The target is holo-[acyl-carrier-protein] synthase from Canibacter, an enzyme that attaches phosphopantetheine to acyl carrier protein.

Target sequence: MIYGIGCDVVDIDRFAAKLAAHPGLLPRLFTPAEQQLPARSLAARFAAKEAVIKALGGSTIKNQNDSYDLSWHDLEVLPTQGQRPQFTATAGLRRALQLSAVAKLHLSLSHDGNIAQAYVVAERSEEGQ

Starting antibody Fv: VH: EVQLQQSGADLVKPGASVKLSCTASGFDLGEYDIHWVKQRPEQGLEWIGRIFLVFDDTKYDPKFQGKATITTDTSSNTAYLQLSSLTSEDTAVYYCASEGFRIDHYMAYWGQGTSVTVSS VL: DIQMTQSPASLSASVGETVTITCRASGNIFRSLAWYQQKQGKSPQLLVYSASNLADGVPSRFSGSGSGTQYSLKINSLQPEDFGSYYCQHASRNLSTFGGGTKLEIK

The site includes a mostly helical stretch from F15 to L29, strand and loop residues between S59 and S71, and the helix residues F46, W72, R95 and L99. Target residues carry no prefix, while H: and L: mark the binder's heavy and light chains, each numbered sequentially. Every statement about binding here comes from scoring the interface of a predicted structure, so neither structures nor outcomes are measured. Each step mutates the baseline, the best design so far. The first baseline is the starting Fv, which cannot be placed on the target with confidence.

Step 1 makes L:N94K in CDR-L3, and computed binding goes down. A neutral amide becomes a long, positive side chain, but neither version docks reliably, so no contact explains the drop. The mutation is discarded.

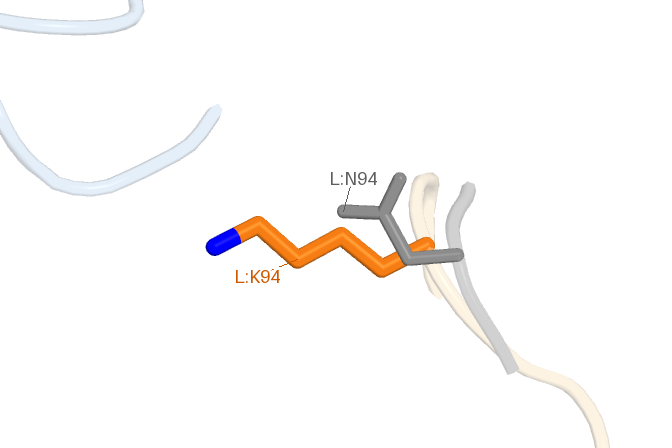
L:N94K with the old binder laid onto the new pose, old side chain in gray and new in orange; target residues, blue in close-ups, are too distant to draw. The close-ups each come from a single predicted structure, whose polar contacts are dashed; the text goes by what most predictions agree on, which may be fewer bonds.

Step 2 pairs L:N28H in CDR-L1 with L:N94H, and computed binding is essentially unchanged. With two histidines in place of asparagines, the pose remains too uncertain to interpret. The starting design stays as the baseline.

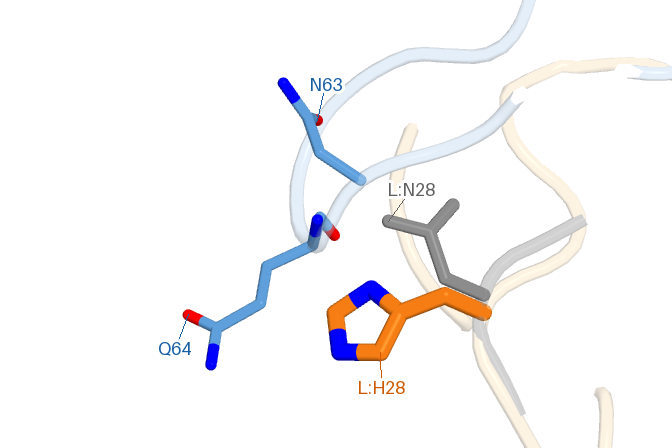
L:N28H near target N63 and Q64, with the old binder laid onto the new pose.

Step 3 introduces H:G100E and H:F101I in CDR-H3, and computed binding goes up sharply. A credible pose now appears, in which H:I101 grazes P27 and R28 while H:E100 makes no consistent target contact. Such light contact hardly explains the gain. Replacing glycine may restrict the loop, or isoleucine may fit where a ring does not, but the two effects cannot be separated. Both mutations enter the baseline.

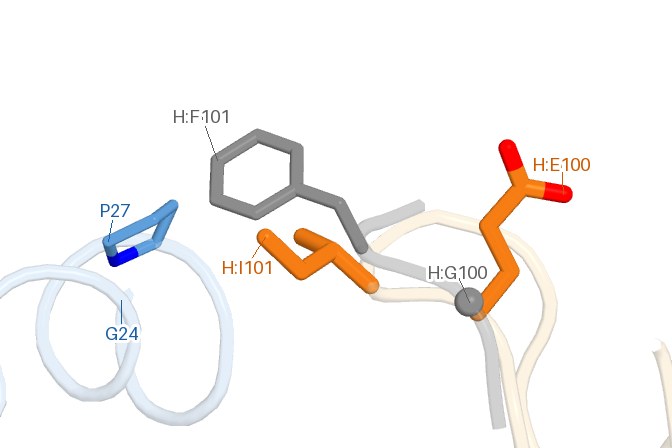
H:F101I and H:G100E with target G24 and P27.

Step 4, H:E99D in CDR-H3, is computed to be favorable. Both glutamate and aspartate form a salt bridge with R28, so the charge pairing is the same. Aspartate is one methylene shorter and may hold its carboxylate against the arginine with better geometry or less loss of flexibility. It is carried forward.

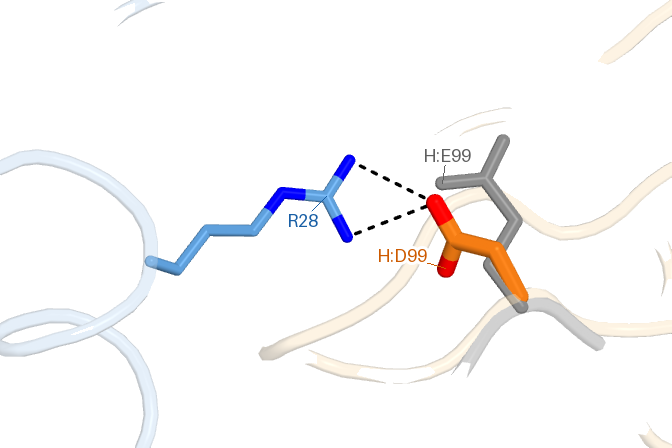
H:E99D beside target R28.

In step 5, with L:N94D, computed binding goes down. Asparagine hydrogen-bonds to S59 and T60, whereas aspartate bonds to and rests against T60 alone. A close approach between the positive L:R93 and R28 also disappears, without making up the difference. A neutral amide, able to both donate and accept hydrogen bonds, seems the better match here, and L:N94 stays.

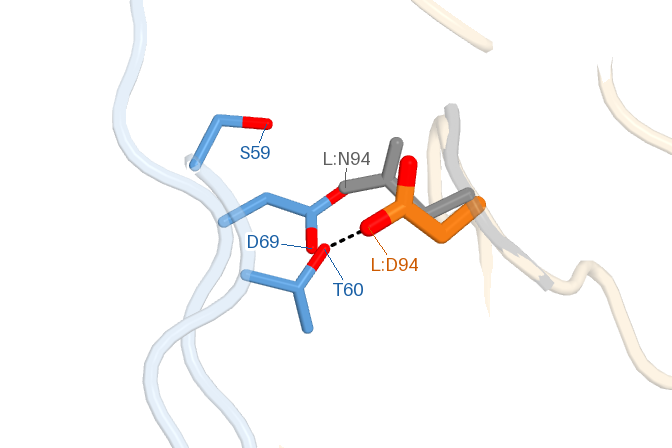
L:N94D with target S59, T60 and D69.

Step 6 combines H:G30A in CDR-H1 with H:M107L in CDR-H3, and computed binding goes up. Glycine only brushes H22 and L25, while alanine sits against H22, which H:V54 no longer does. Neither H:M107 nor H:L107 has a lasting target contact. The added methyl is the visible change at the interface, though an indirect effect of the leucine is also possible. Both are kept.

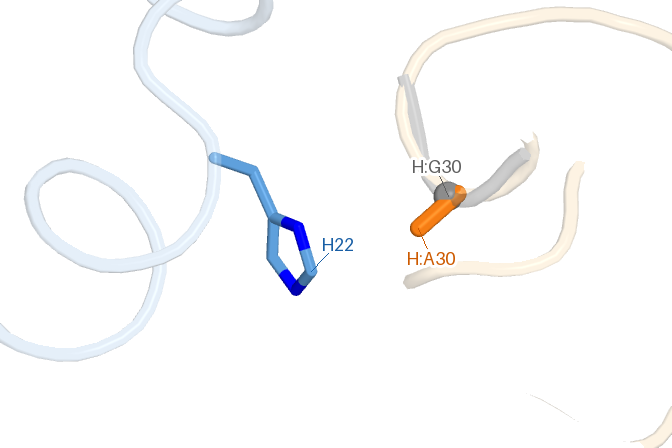
H:G30A next to target H22.

Step 7, H:D99N with L:F30M in CDR-L1, is computed to be strongly unfavorable. Without its charge, H:N99 loses the salt bridge and only just reaches R28. The L:F30 ring lies against D66, S67, Y68, R95 and L99, and methionine gives up D66 and S67. New packing of H:F52 with W72, H:I101 with R28 and H:R102 with P27 does not compensate. Either mutation could drive the drop, and neither is kept.

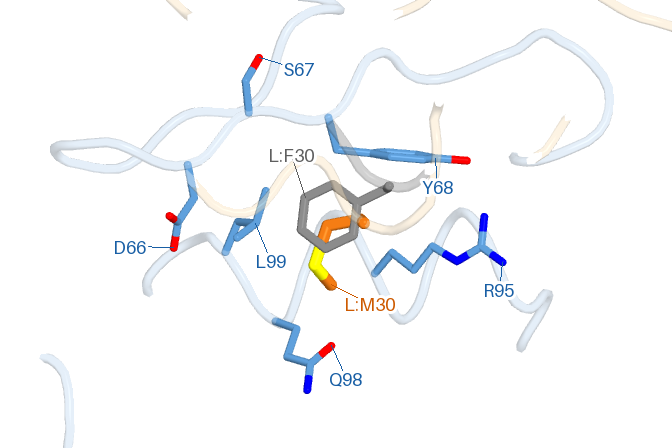
L:F30M among target D66, S67, Y68, R95, Q98 and L99.

Step 8 makes H:F55Y in CDR-H2 together with L:F30S, and computed binding goes down steeply. In the baseline, H:F55 nestles against the hydrophobic L29 and F46; the variant has no trustworthy pose. A hydroxyl may be costly in that nonpolar patch, and serine is probably too small to cover the surface that L:F30 does, but both readings are inferences. The baseline stands.

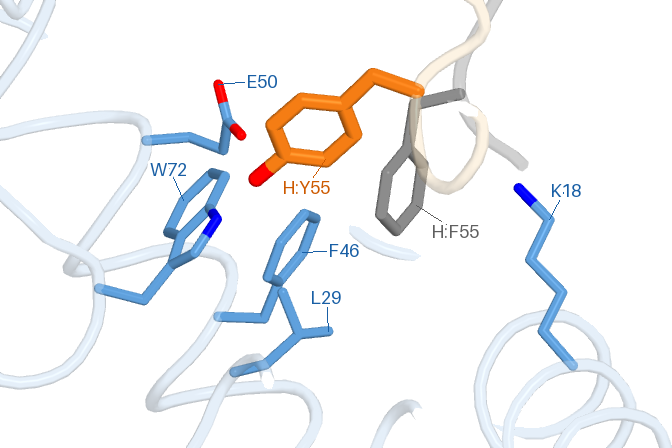
H:F55Y laid onto the earlier design's pose, with target K18, L29, F46, E50 and W72.

Step 9 brings H:H105F in CDR-H3 and L:R93N in CDR-L3, a pair computed to be highly unfavorable. H:H105 has no regular contact, and phenylalanine merely skims D69. L:N93 keeps the backbone hydrogen bond to D69 and removes the positive charge near R28, while L:N94 gains packing against T60. These changes look harmless and do not explain the result. Both mutations are dropped.

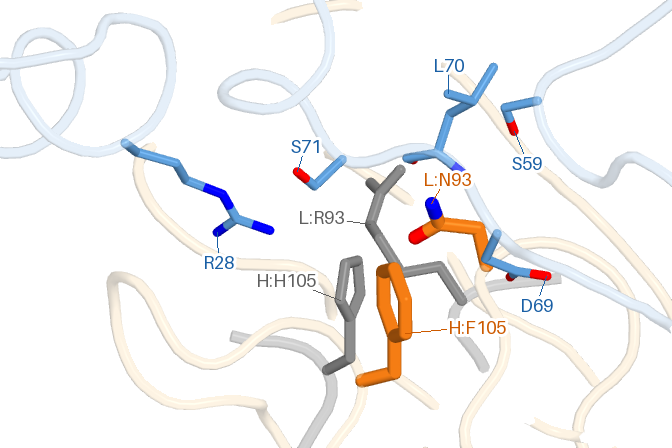
L:R93N and H:H105F with target R28, S59, D69, L70 and S71.

With H:A30K and L:N94Y in step 10, computed binding goes down by a wide margin. Lysine leans on H22 as alanine does, but H:V54 loses its contact with K18, possibly because the two lysines repel. Tyrosine touches and hydrogen-bonds to S59 but lacks asparagine's bond to T60. A new salt bridge from H:D104 to R28 fails to offset these changes, whose separate costs are unknown. The baseline is retained.

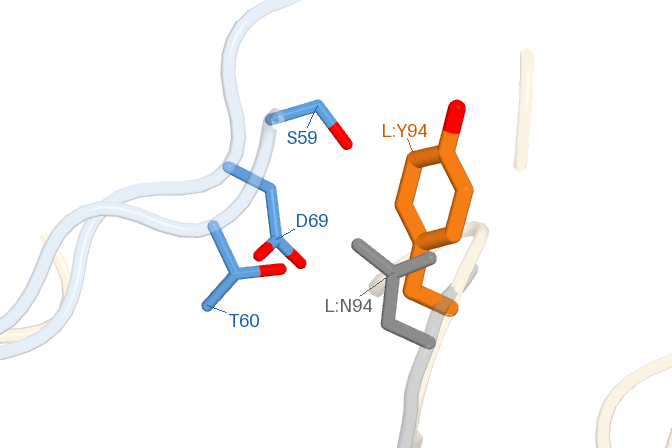
L:N94Y with target S59, T60 and D69.

Step 11 joins L:F30M to L:R93Y, and computed binding goes down heavily. The variant cannot be positioned reliably, so the fate of the L:F30 packing and the L:R93 backbone bond to D69 is unknown. L:F30M also appears in step 7, which suggests that the ring matters, although a second mutation accompanies it each time. Neither change is adopted.

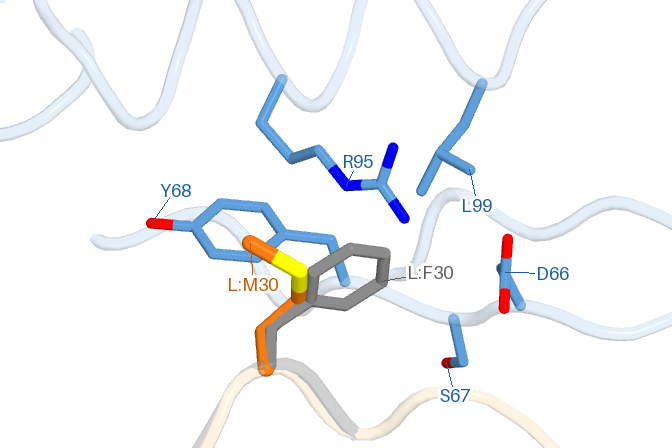
L:F30M with target D66, S67, Y68, R95 and L99.

Step 12 applies L:N94D to the current baseline, where it is computed to be very unfavorable. This time aspartate keeps the hydrogen bonds to S59 and T60, adding packing with T60 and a bond to its backbone, and H:F52 gains contact with W72. However, the carboxylate sits close to the negative D69. Repulsion may contribute here, and the cost of partly burying a charge would fit step 5 as well. Asparagine remains.

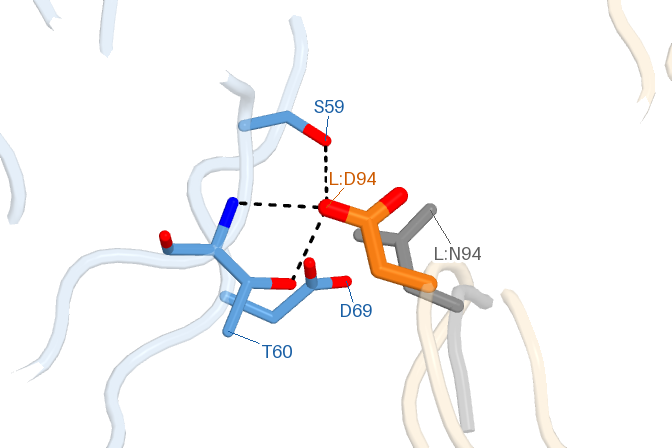
L:N94D alongside target S59, T60 and D69.

Step 13 is H:L53A in CDR-H2, and computed binding goes up. Neither leucine nor alanine touches the target consistently, so contacts offer no explanation. The position lies between H:F52 and H:V54, and a smaller side chain might let this loop settle more easily. The mutation joins the baseline.

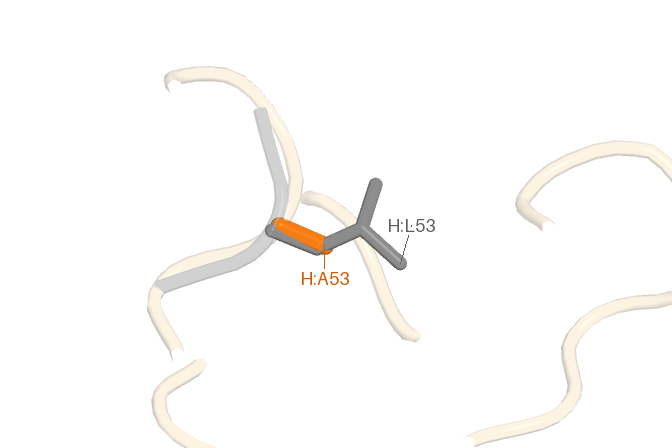
H:L53A, with no target residue near enough to draw.

In step 14, L:R93F and L:N94S are together computed to be strongly unfavorable. Phenylalanine preserves the backbone bond to D69, removes the like charge near R28 and adds packing against D69 and W72. The shorter serine bonds to T60 but misses S59. That lost bond may matter, or arginine may have a role that its target contacts do not reveal. The baseline does not change.

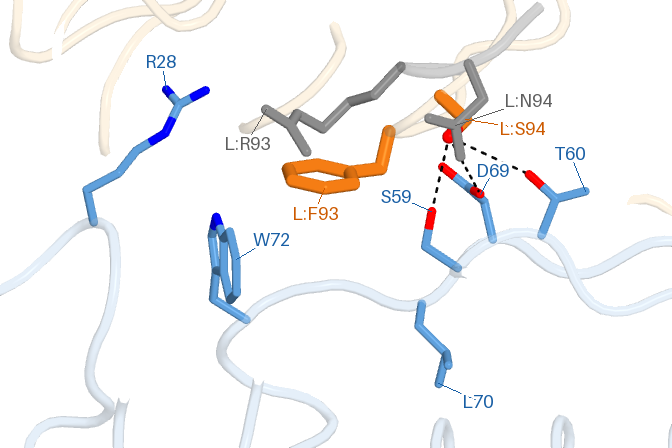
L:R93F and L:N94S with target R28, S59, T60, D69, L70 and W72.

Step 15, L:N28K, leaves computed binding about level. Both residues lie against D66, hydrogen-bond to it through their backbone, and form a backbone-to-backbone bond with S67. Reliance on the main chain probably explains why the swap is tolerated. The baseline keeps asparagine.

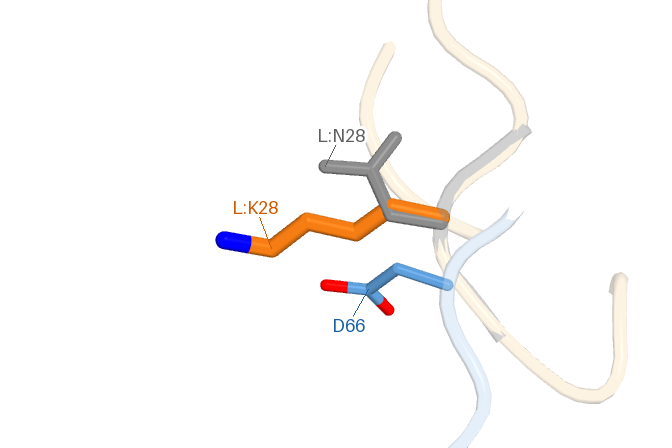
L:N28K beside target D66.

Step 16 makes H:D99K and, in CDR-L1, L:I29L, and computed binding goes down sharply. The binder takes a different pose. The salt bridge to R28 is gone, and H:K99 finds no stable target partner. L:I29 lightly touches S67, whereas L:L29 makes a backbone hydrogen bond to K62. Reversing the charge opposite R28 is a plausible cause, though it is not isolated. Both mutations are rejected.

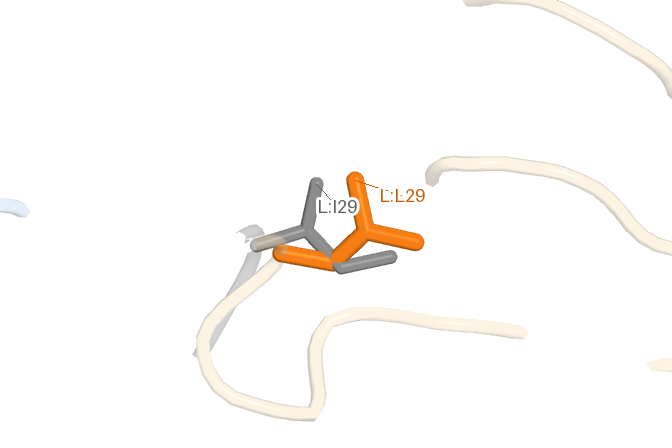
L:I29L with the old binder laid onto the new pose and no target residue close enough to draw.

The best design overall is the baseline from step 13, carrying H:G30A, H:L53A, H:E99D, H:G100E, H:F101I and H:M107L with the original light chain. Its computed binding is far above that of the start, and its predicted interface is confident.

Final design: VH: EVQLQQSGADLVKPGASVKLSCTASGFDLAEYDIHWVKQRPEQGLEWIGRIFAVFDDTKYDPKFQGKATITTDTSSNTAYLQLSSLTSEDTAVYYCASDEIRIDHYLAYWGQGTSVTVSS VL: DIQMTQSPASLSASVGETVTITCRASGNIFRSLAWYQQKQGKSPQLLVYSASNLADGVPSRFSGSGSGTQYSLKINSLQPEDFGSYYCQHASRNLSTFGGGTKLEIK

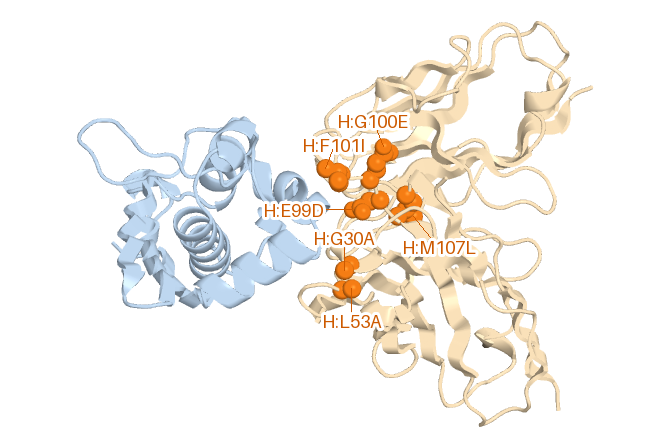
The whole final complex, with the target in pale blue, the binder in pale orange and side chains that differ from the start as orange spheres.

On the heavy chain, the predictions favor acidic residues facing R28, which forms salt bridges with H:D33 and H:D99; aspartate is preferred to glutamate at the latter. Nonpolar side chains cover the nearby helical surface: H:F52 meets L25, R28 and L29, H:V54 meets K18 and L25, H:F55 meets L29 and F46, and H:I101 meets G24 and P27. H:D28, H:A30 and H:E31 gather around H22. Alanine is favored over leucine at H:53 despite having no steady target contact.

On the light chain, the predictions favor keeping the aromatic L:F30 against D66, S67, Y68, R95 and L99, and the neutral amide of L:N94 at S59 and T60. L:D1 pairs with K62, L:S92 and the L:R93 backbone bond to D69, and L:N28 holds D66 and S67 largely through its backbone and tolerates lysine.

The clearest thing to avoid is a charged residue at L:94. Removing the acid at H:99 or replacing L:F30, H:F55 or L:R93 also accompanies large predicted losses, although that evidence comes only from paired mutations. Extra contacts alone do not ensure better computed binding at this site.